Designing a nanobody against a DUF192 domain-containing protein

A histidine, able both to stack and to hydrogen-bond, sits in a loop of our target, a DUF192 domain-containing protein. The binder is a 115-residue nanobody with three variable loops, CDR1 to CDR3. Every structure and change in binding here is computed, not measured.

Target sequence: MARRRWRDGRGTLGVPGGTGARGTTVPLEIAASYRARTRGLLGRTSLDGAMLLSPANSVHTFGMRIPIDVAYLDRRLTVLSVRTMRPGRLGLPRPRARHVLEAEAGAMAGWGVRAGVRVELTANG

Starting nanobody: QLQLVESGGGLVQAGGSMRLSCAASRNIDIKYMGWHRQAPGKQRELVAKIVDGRTSYADSVKGRFTISRDNTKNTVYLQMNSLKVEDTAVYYCAAVPRGFQLSYWGQGTQVTVSS

In silico complex, binder last:
Amino acid sequence: MARRRWRDGRGTLGVPGGTGARGTTVPLEIAASYRARTRGLLGRTSLDGAMLLSPANSVHTFGMRIPIDVAYLDRRLTVLSVRTMRPGRLGLPRPRARHVLEAEAGAMAGWGVRAGVRVELTANG
Amino acid sequence: QLQLVESGGGLVQAGGSMRLSCAASRNIDIKYMGWHRQAPGKQRELVAKIVDGRTSYADSVKGRFTISRDNTKNTVYLQMNSLKVEDTAVYYCAAVPRGFQLSYWGQGTQVTVSS
């Protein structure tokens, strides 16, 4: 069974619904190339939606201007953990993580992204 | 893909010395290289780092440990002197290339200090 290969671009993050029965969809920026994954959110002051770094299992926030939420995903897109990271921190690696989602601090809680949730990632191109 | 290869761990008597090495698999511009450790039942903690040529150390190791870097080989070293039983831990190398948000970690090397 072939694993999905991501390409740089845009897409949609889908989060299954809880209260209210409907899921949440947010804009997704996909960073799959070496260059895009290496840059990530460095230097940014805002992000509309989420950014996917794939493959990835750890990030840092040195040189970041804002705190961010970091969700670690396994190969089945199940959330292993979510952390809010202040600037200037070196994140610990997650051995089972294959993907990292990033967002502005607090956003993932608002979308219902938490440990055990299986998210949906769709590329627009 | 950047890989970090640690070496130099093992068993040593208290008061002894040991040198750890960590080599990066690619010759790229690396801003941060450092050593962290995790003792049984404890969280991983910073031991020593070099960031753009500036060194810093955890208080518990100042004066006993020295971090150094061979920029031509992208290799970082940790010289550990006057070792104590409390230094027993798995030691991990970490690296952050310049302009990267991804951080890279080695598999760890065990250091055991016997009394």

Numbering is sequential along each chain and follows no antibody scheme. Each mutant edits the working design, the best nanobody so far.

Q: The starting nanobody has no reliable docked position, so its contacts are unknown. What is expected of I28→V + S103→G, in CDR1 and CDR3?

A: Likely impaired binding relative to the start. The mutant cannot be placed either, leaving the cause open.

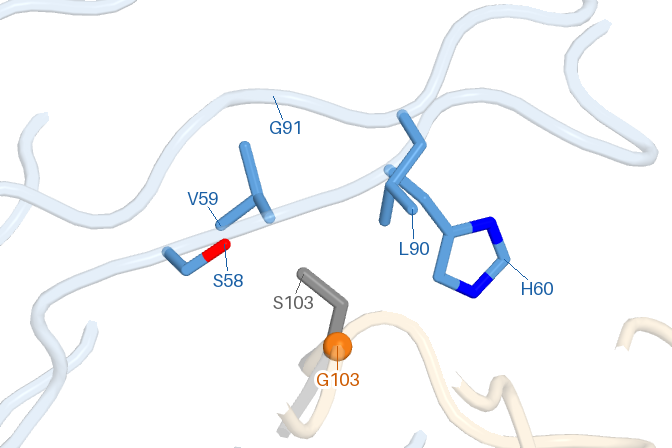
S103→G near target S58, V59 and H60, with the old side chain gray, the new one orange and target residues blue. Dashes in these pictures mark polar contacts in a single prediction; the text counts only contacts that most of the models share.

Q: What is the predicted effect of S103→M alone?

A: Negative. There is still no dependable interface to explain why.

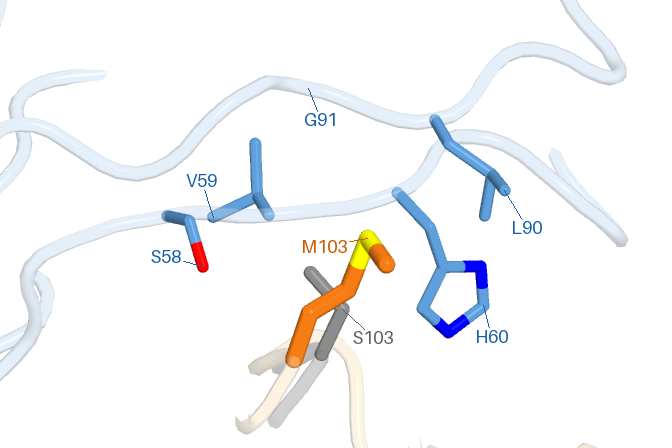
S103→M near target S58, V59, H60 and L90.

Q: Does R26→K + Y32→F + S103→P, spanning CDR1 and CDR3, improve, impair or maintain binding?

A: It likely impairs it. Placement stays uncertain, and no edit can be singled out.

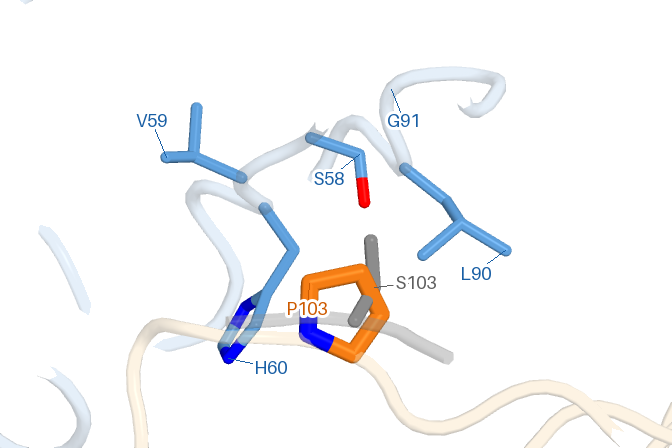
S103→P near target S58, V59 and H60.

Q: Does L102→F, in CDR3, compromise binding?

A: Yes, predicted binding suffers, with no trustworthy contacts to interpret. The start remains the working design.

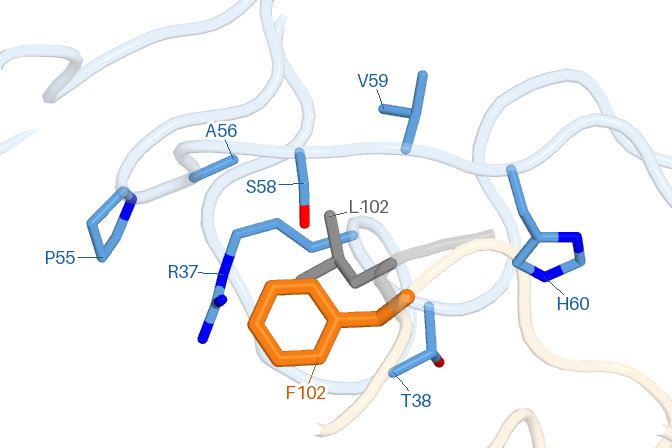
L102→F near target R37, T38 and P55.

Q: Does V96→A + F100→N, shrinking two CDR3 side chains, make the nanobody less effective?

A: No, it is predicted to bind far more effectively, and becomes the working design. An interface now resolves: binder A96 rests against target H60, while binder N100 lies on target T38 and hydrogen-bonds to H60 through its own backbone. Less bulk may let CDR3 approach closely enough for backbone pairing, though the edits share the credit.

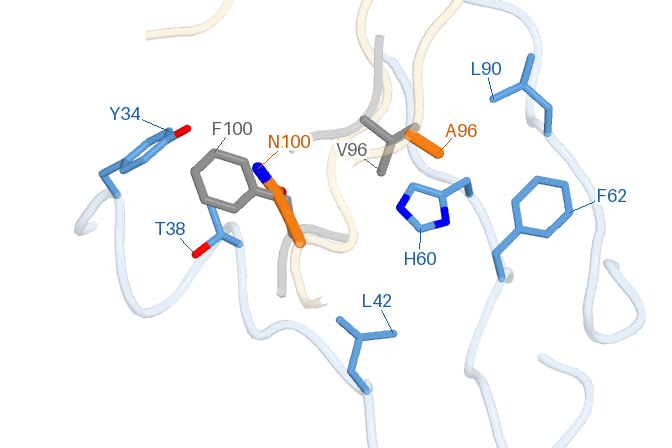
F100→N + V96→A near target T38, H60 and F62.

Q: Binder Y32 leans on target F62 and L90, and binder L102 on target R37 and T38. Is Y32→T + L102→N affinity-enhancing, affinity-reducing or neutral?

A: Strongly affinity-reducing, as modelled. The threonine keeps F62 but loses L90, and the asparagine trades its packing for a hydrogen bond to target P55's backbone. Binder Q101 shifts its backbone bond from target T38 to R37. Smaller polar residues probably cannot replace the lost hydrophobic surface.

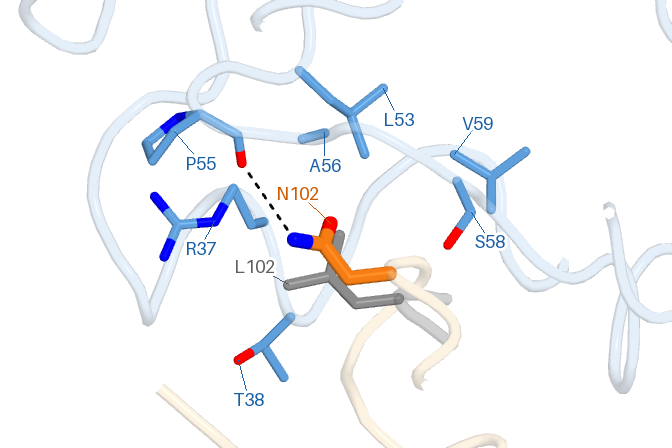
L102→N near target R37, T38 and P55.

Q: Binder K31, in CDR1, contacts target F62; binder P97 grazes target H60; binder S103 hydrogen-bonds with target S58 and V59 and lies against V59 and H60. What is expected of K31→L + P97→I + S103→A?

A: Likely improved binding, and all three edits carry forward. The leucine still meets F62, and the isoleucine only brushes H60. The alanine sheds the serine's hydrogen bonds except the backbone pairing with S58, and nestles against S58 and V59. Binder Q101 gains contact with target V59, and binder W105 bonds to target G91's backbone. Leucine may suit the aromatic F62 better than charged lysine does, but no edit is isolated.

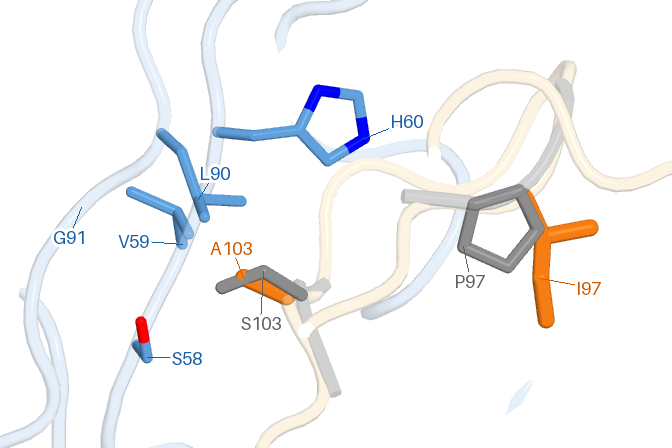
S103→A + P97→I near target S58, V59 and H60.

Q: Binder A103 sits against target S58 and V59. What is the predicted effect of A103→L?

A: Negative. The leucine also reaches target H60 and L90, but binder framework residues H36 and W105 lose L90, and W105 loses its bond to target G91. The larger side chain seems to displace useful neighbours.

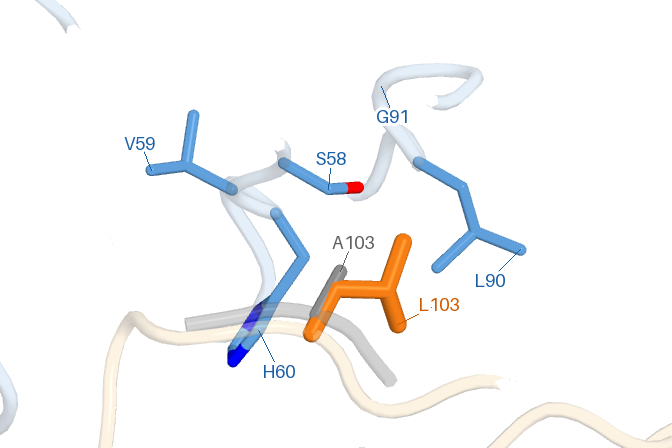
A103→L near target S58, V59, H60 and L90.

Q: Binder V51, in CDR2, touches target F62, and binder A96 touches target H60. Binder Q101 hydrogen-bonds with target T38, L41, H60 and E102. Does V51→K + A96→Q + Q101→F improve, impair or maintain binding?

A: It likely impairs it severely, and the nanobody can no longer be placed reliably. Phenylalanine cannot make glutamine's side-chain hydrogen bonds, although charge at 51 or bulk at 96 could also be responsible.

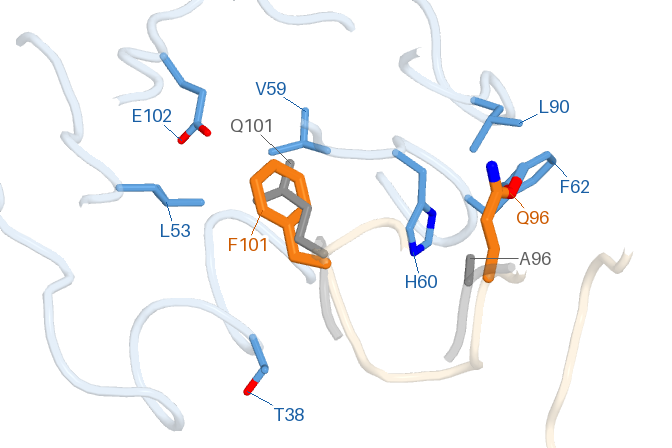
Q101→F + A96→Q near target T38, H60, F62 and E102.

Q: Binder Q101 also packs against target G40, L42 and V59, while binder A103 meets target S58 and V59. Does Q101→N + A103→T compromise binding?

A: Yes, predicted binding falls sharply. The asparagine keeps the backbone pairing but loses target L41, V59 and E102. The threonine adds target L90 and bonds to the backbone of V59 and H60, while binder W105 loses its bond to target G91. The gains apparently cannot offset the losses.

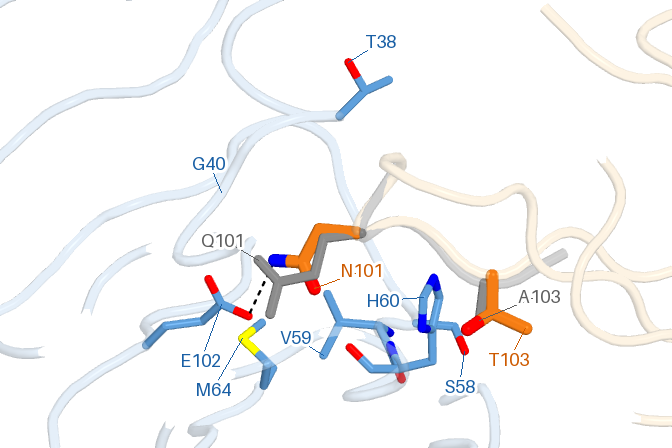
Q101→N + A103→T near target T38, S58, H60 and E102.

Q: Binder L102 covers target R37 and T38, and binder A103 pairs with target S58. Does L102→P + A103→T make the nanobody less effective?

A: Yes, far less effective in the prediction, with no dependable docking. Proline restricts the backbone and may distort this closely paired stretch, though the threonine could contribute.

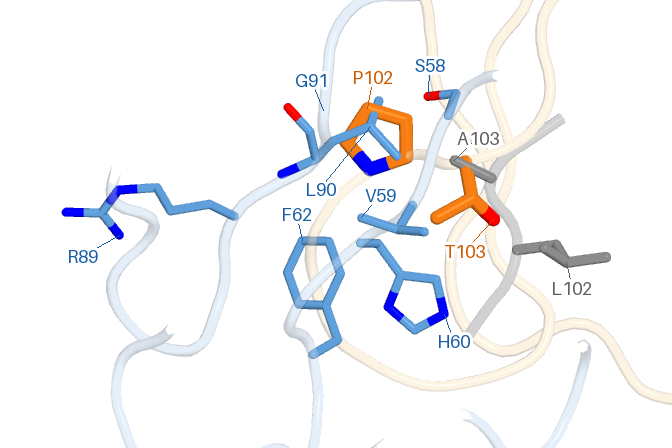
A103→T + L102→P, laid onto the earlier design's pose, near target S58, V59 and H60.

Q: Binder G99 skims target T38, R39 and L42, and binder N100 rests on T38. How would you classify G99→S + N100→G?

A: Strongly affinity-reducing, by computation. The new glycine keeps the backbone bond to target H60 but loses T38, and the serine makes only glancing contact. Binder Q101 stops packing against target L42 and V59, suggesting that these neighbours help position it.

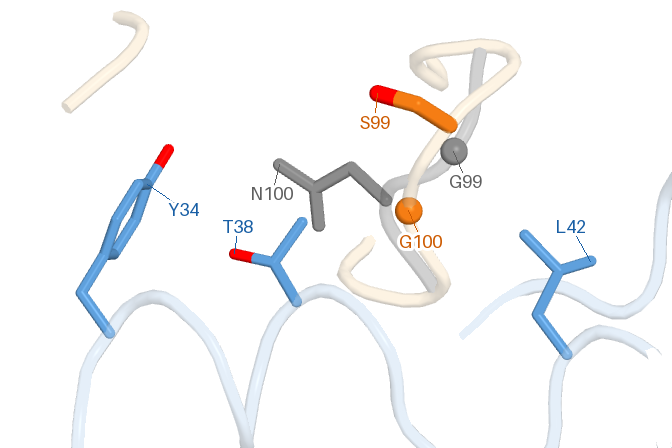
N100→G + G99→S near target Y34, T38 and L42.

Q: Binder V51 touches target F62. What is expected of V51→L?

A: Likely improved binding, so the edit joins the working design. The leucine keeps F62, and binder A96 now reaches that ring too. A longer hydrophobic side chain plausibly tightens the fit around it.

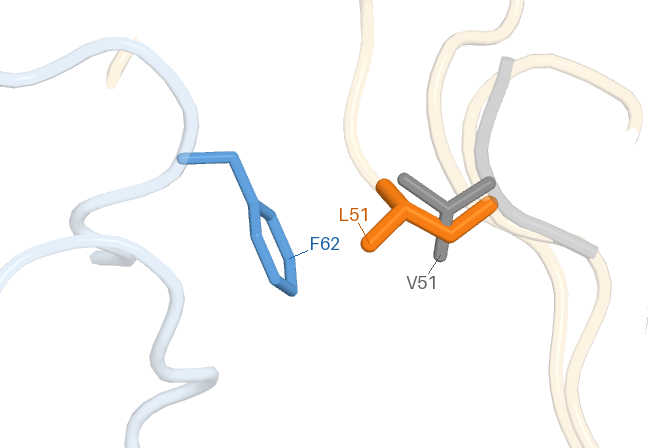
V51→L beside target F62.

Q: Binder Q101 still hydrogen-bonds with target T38, L41, H60 and E102 and touches L42 and V59. What is the predicted effect of Q101→N alone?

A: Negative. The asparagine keeps the bonds to the target's backbone and picks up G40, but loses E102 and V59. A new bond from binder Y104 to target Y34 does not compensate. One carbon shorter, the amide probably cannot reach the glutamate.

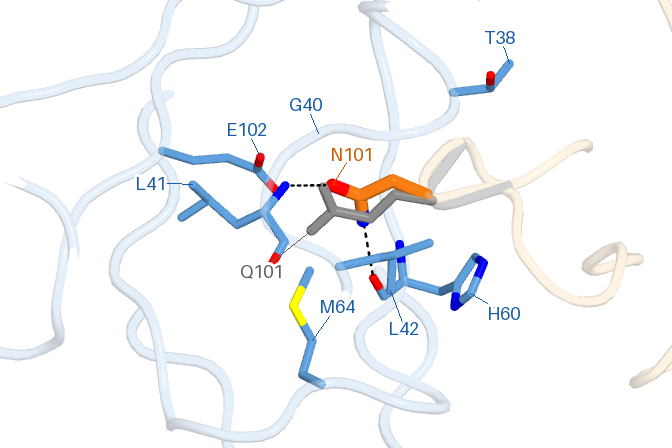
Q101→N near target T38, L41, H60 and E102.

Q: Binder R98, in CDR3, has no lasting contact with the target. Does R98→V improve, impair or maintain binding?

A: It likely maintains it. The valine finds no steady partner either, which may be why losing the charge matters little. The working design keeps arginine.

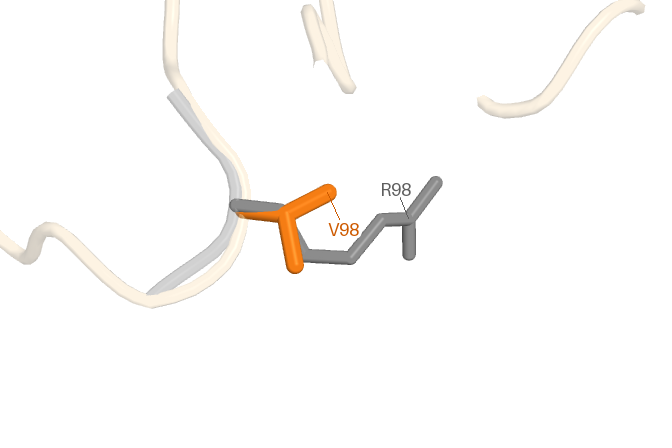
R98→V, with no target residue close enough to draw.

Q: Binder Y32 meets target F62 and L90, binder N100 meets target T38, and binder L102 meets target R37 and T38. Does Y32→F + N100→Q + L102→Q compromise binding?

A: Yes, modelled binding drops greatly. Binder F32 and Q100 keep those contacts, and Q100 adds a hydrogen bond to target Y34, but binder Q102 only grazes the surface. Binder H36 loses target L90, and binder A96 loses target F62. Lost leucine packing is a plausible cause, though it is not isolated.

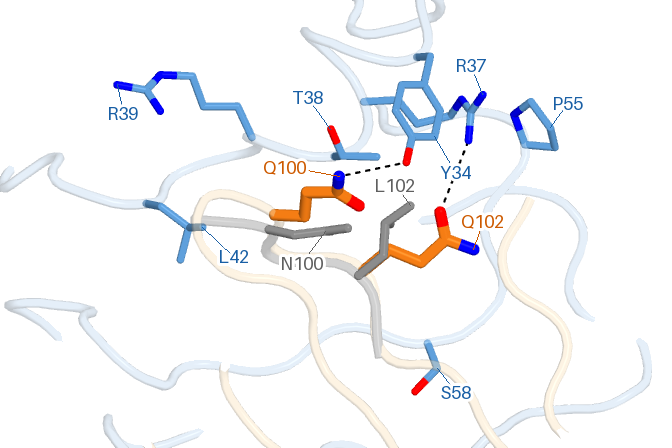
L102→Q + N100→Q near target Y34, R37 and T38.

The best design overall carries K31→L + V51→L + V96→A + P97→I + F100→N + S103→A. It is predicted to bind far better than the start, with a confidently modelled interface.

Final nanobody: QLQLVESGGGLVQAGGSMRLSCAASRNIDILYMGWHRQAPGKQRELVAKILDGRTSYADSVKGRFTISRDNTKNTVYLQMNSLKVEDTAVYYCAAAIRGNQLAYWGQGTQVTVSS

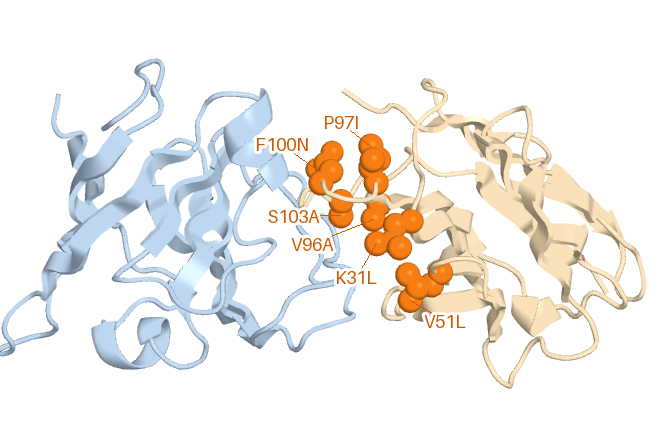
The final complex, with the target pale blue, the binder pale orange and side chains that differ from the start as orange spheres.

For this target, the predictions favor a CDR3 whose backbone pairs with target T38, S58 and H60. At its centre, binder position 101 does best with glutamine, long enough to reach target E102. On either side, binder N100 and L102 cover the target's helix at R37 and T38, while alanines at binder positions 96 and 103 appear to allow a close approach.

They also favor hydrophobic packing around target F62, from binder L31, Y32, L51 and A96. The binder's framework residues H36, R44 and W105 extend the interface across target L90, L92 and P93, whereas binder position 98 seems to matter little.

In the binder, they argue against shortening Q101 or putting a bulky residue at 103. Less certainly, since those edits come in combinations, they disfavor polar residues or proline at 102 and glycine at 100. An extra contact is a poor bargain when it costs neighbouring residues theirs.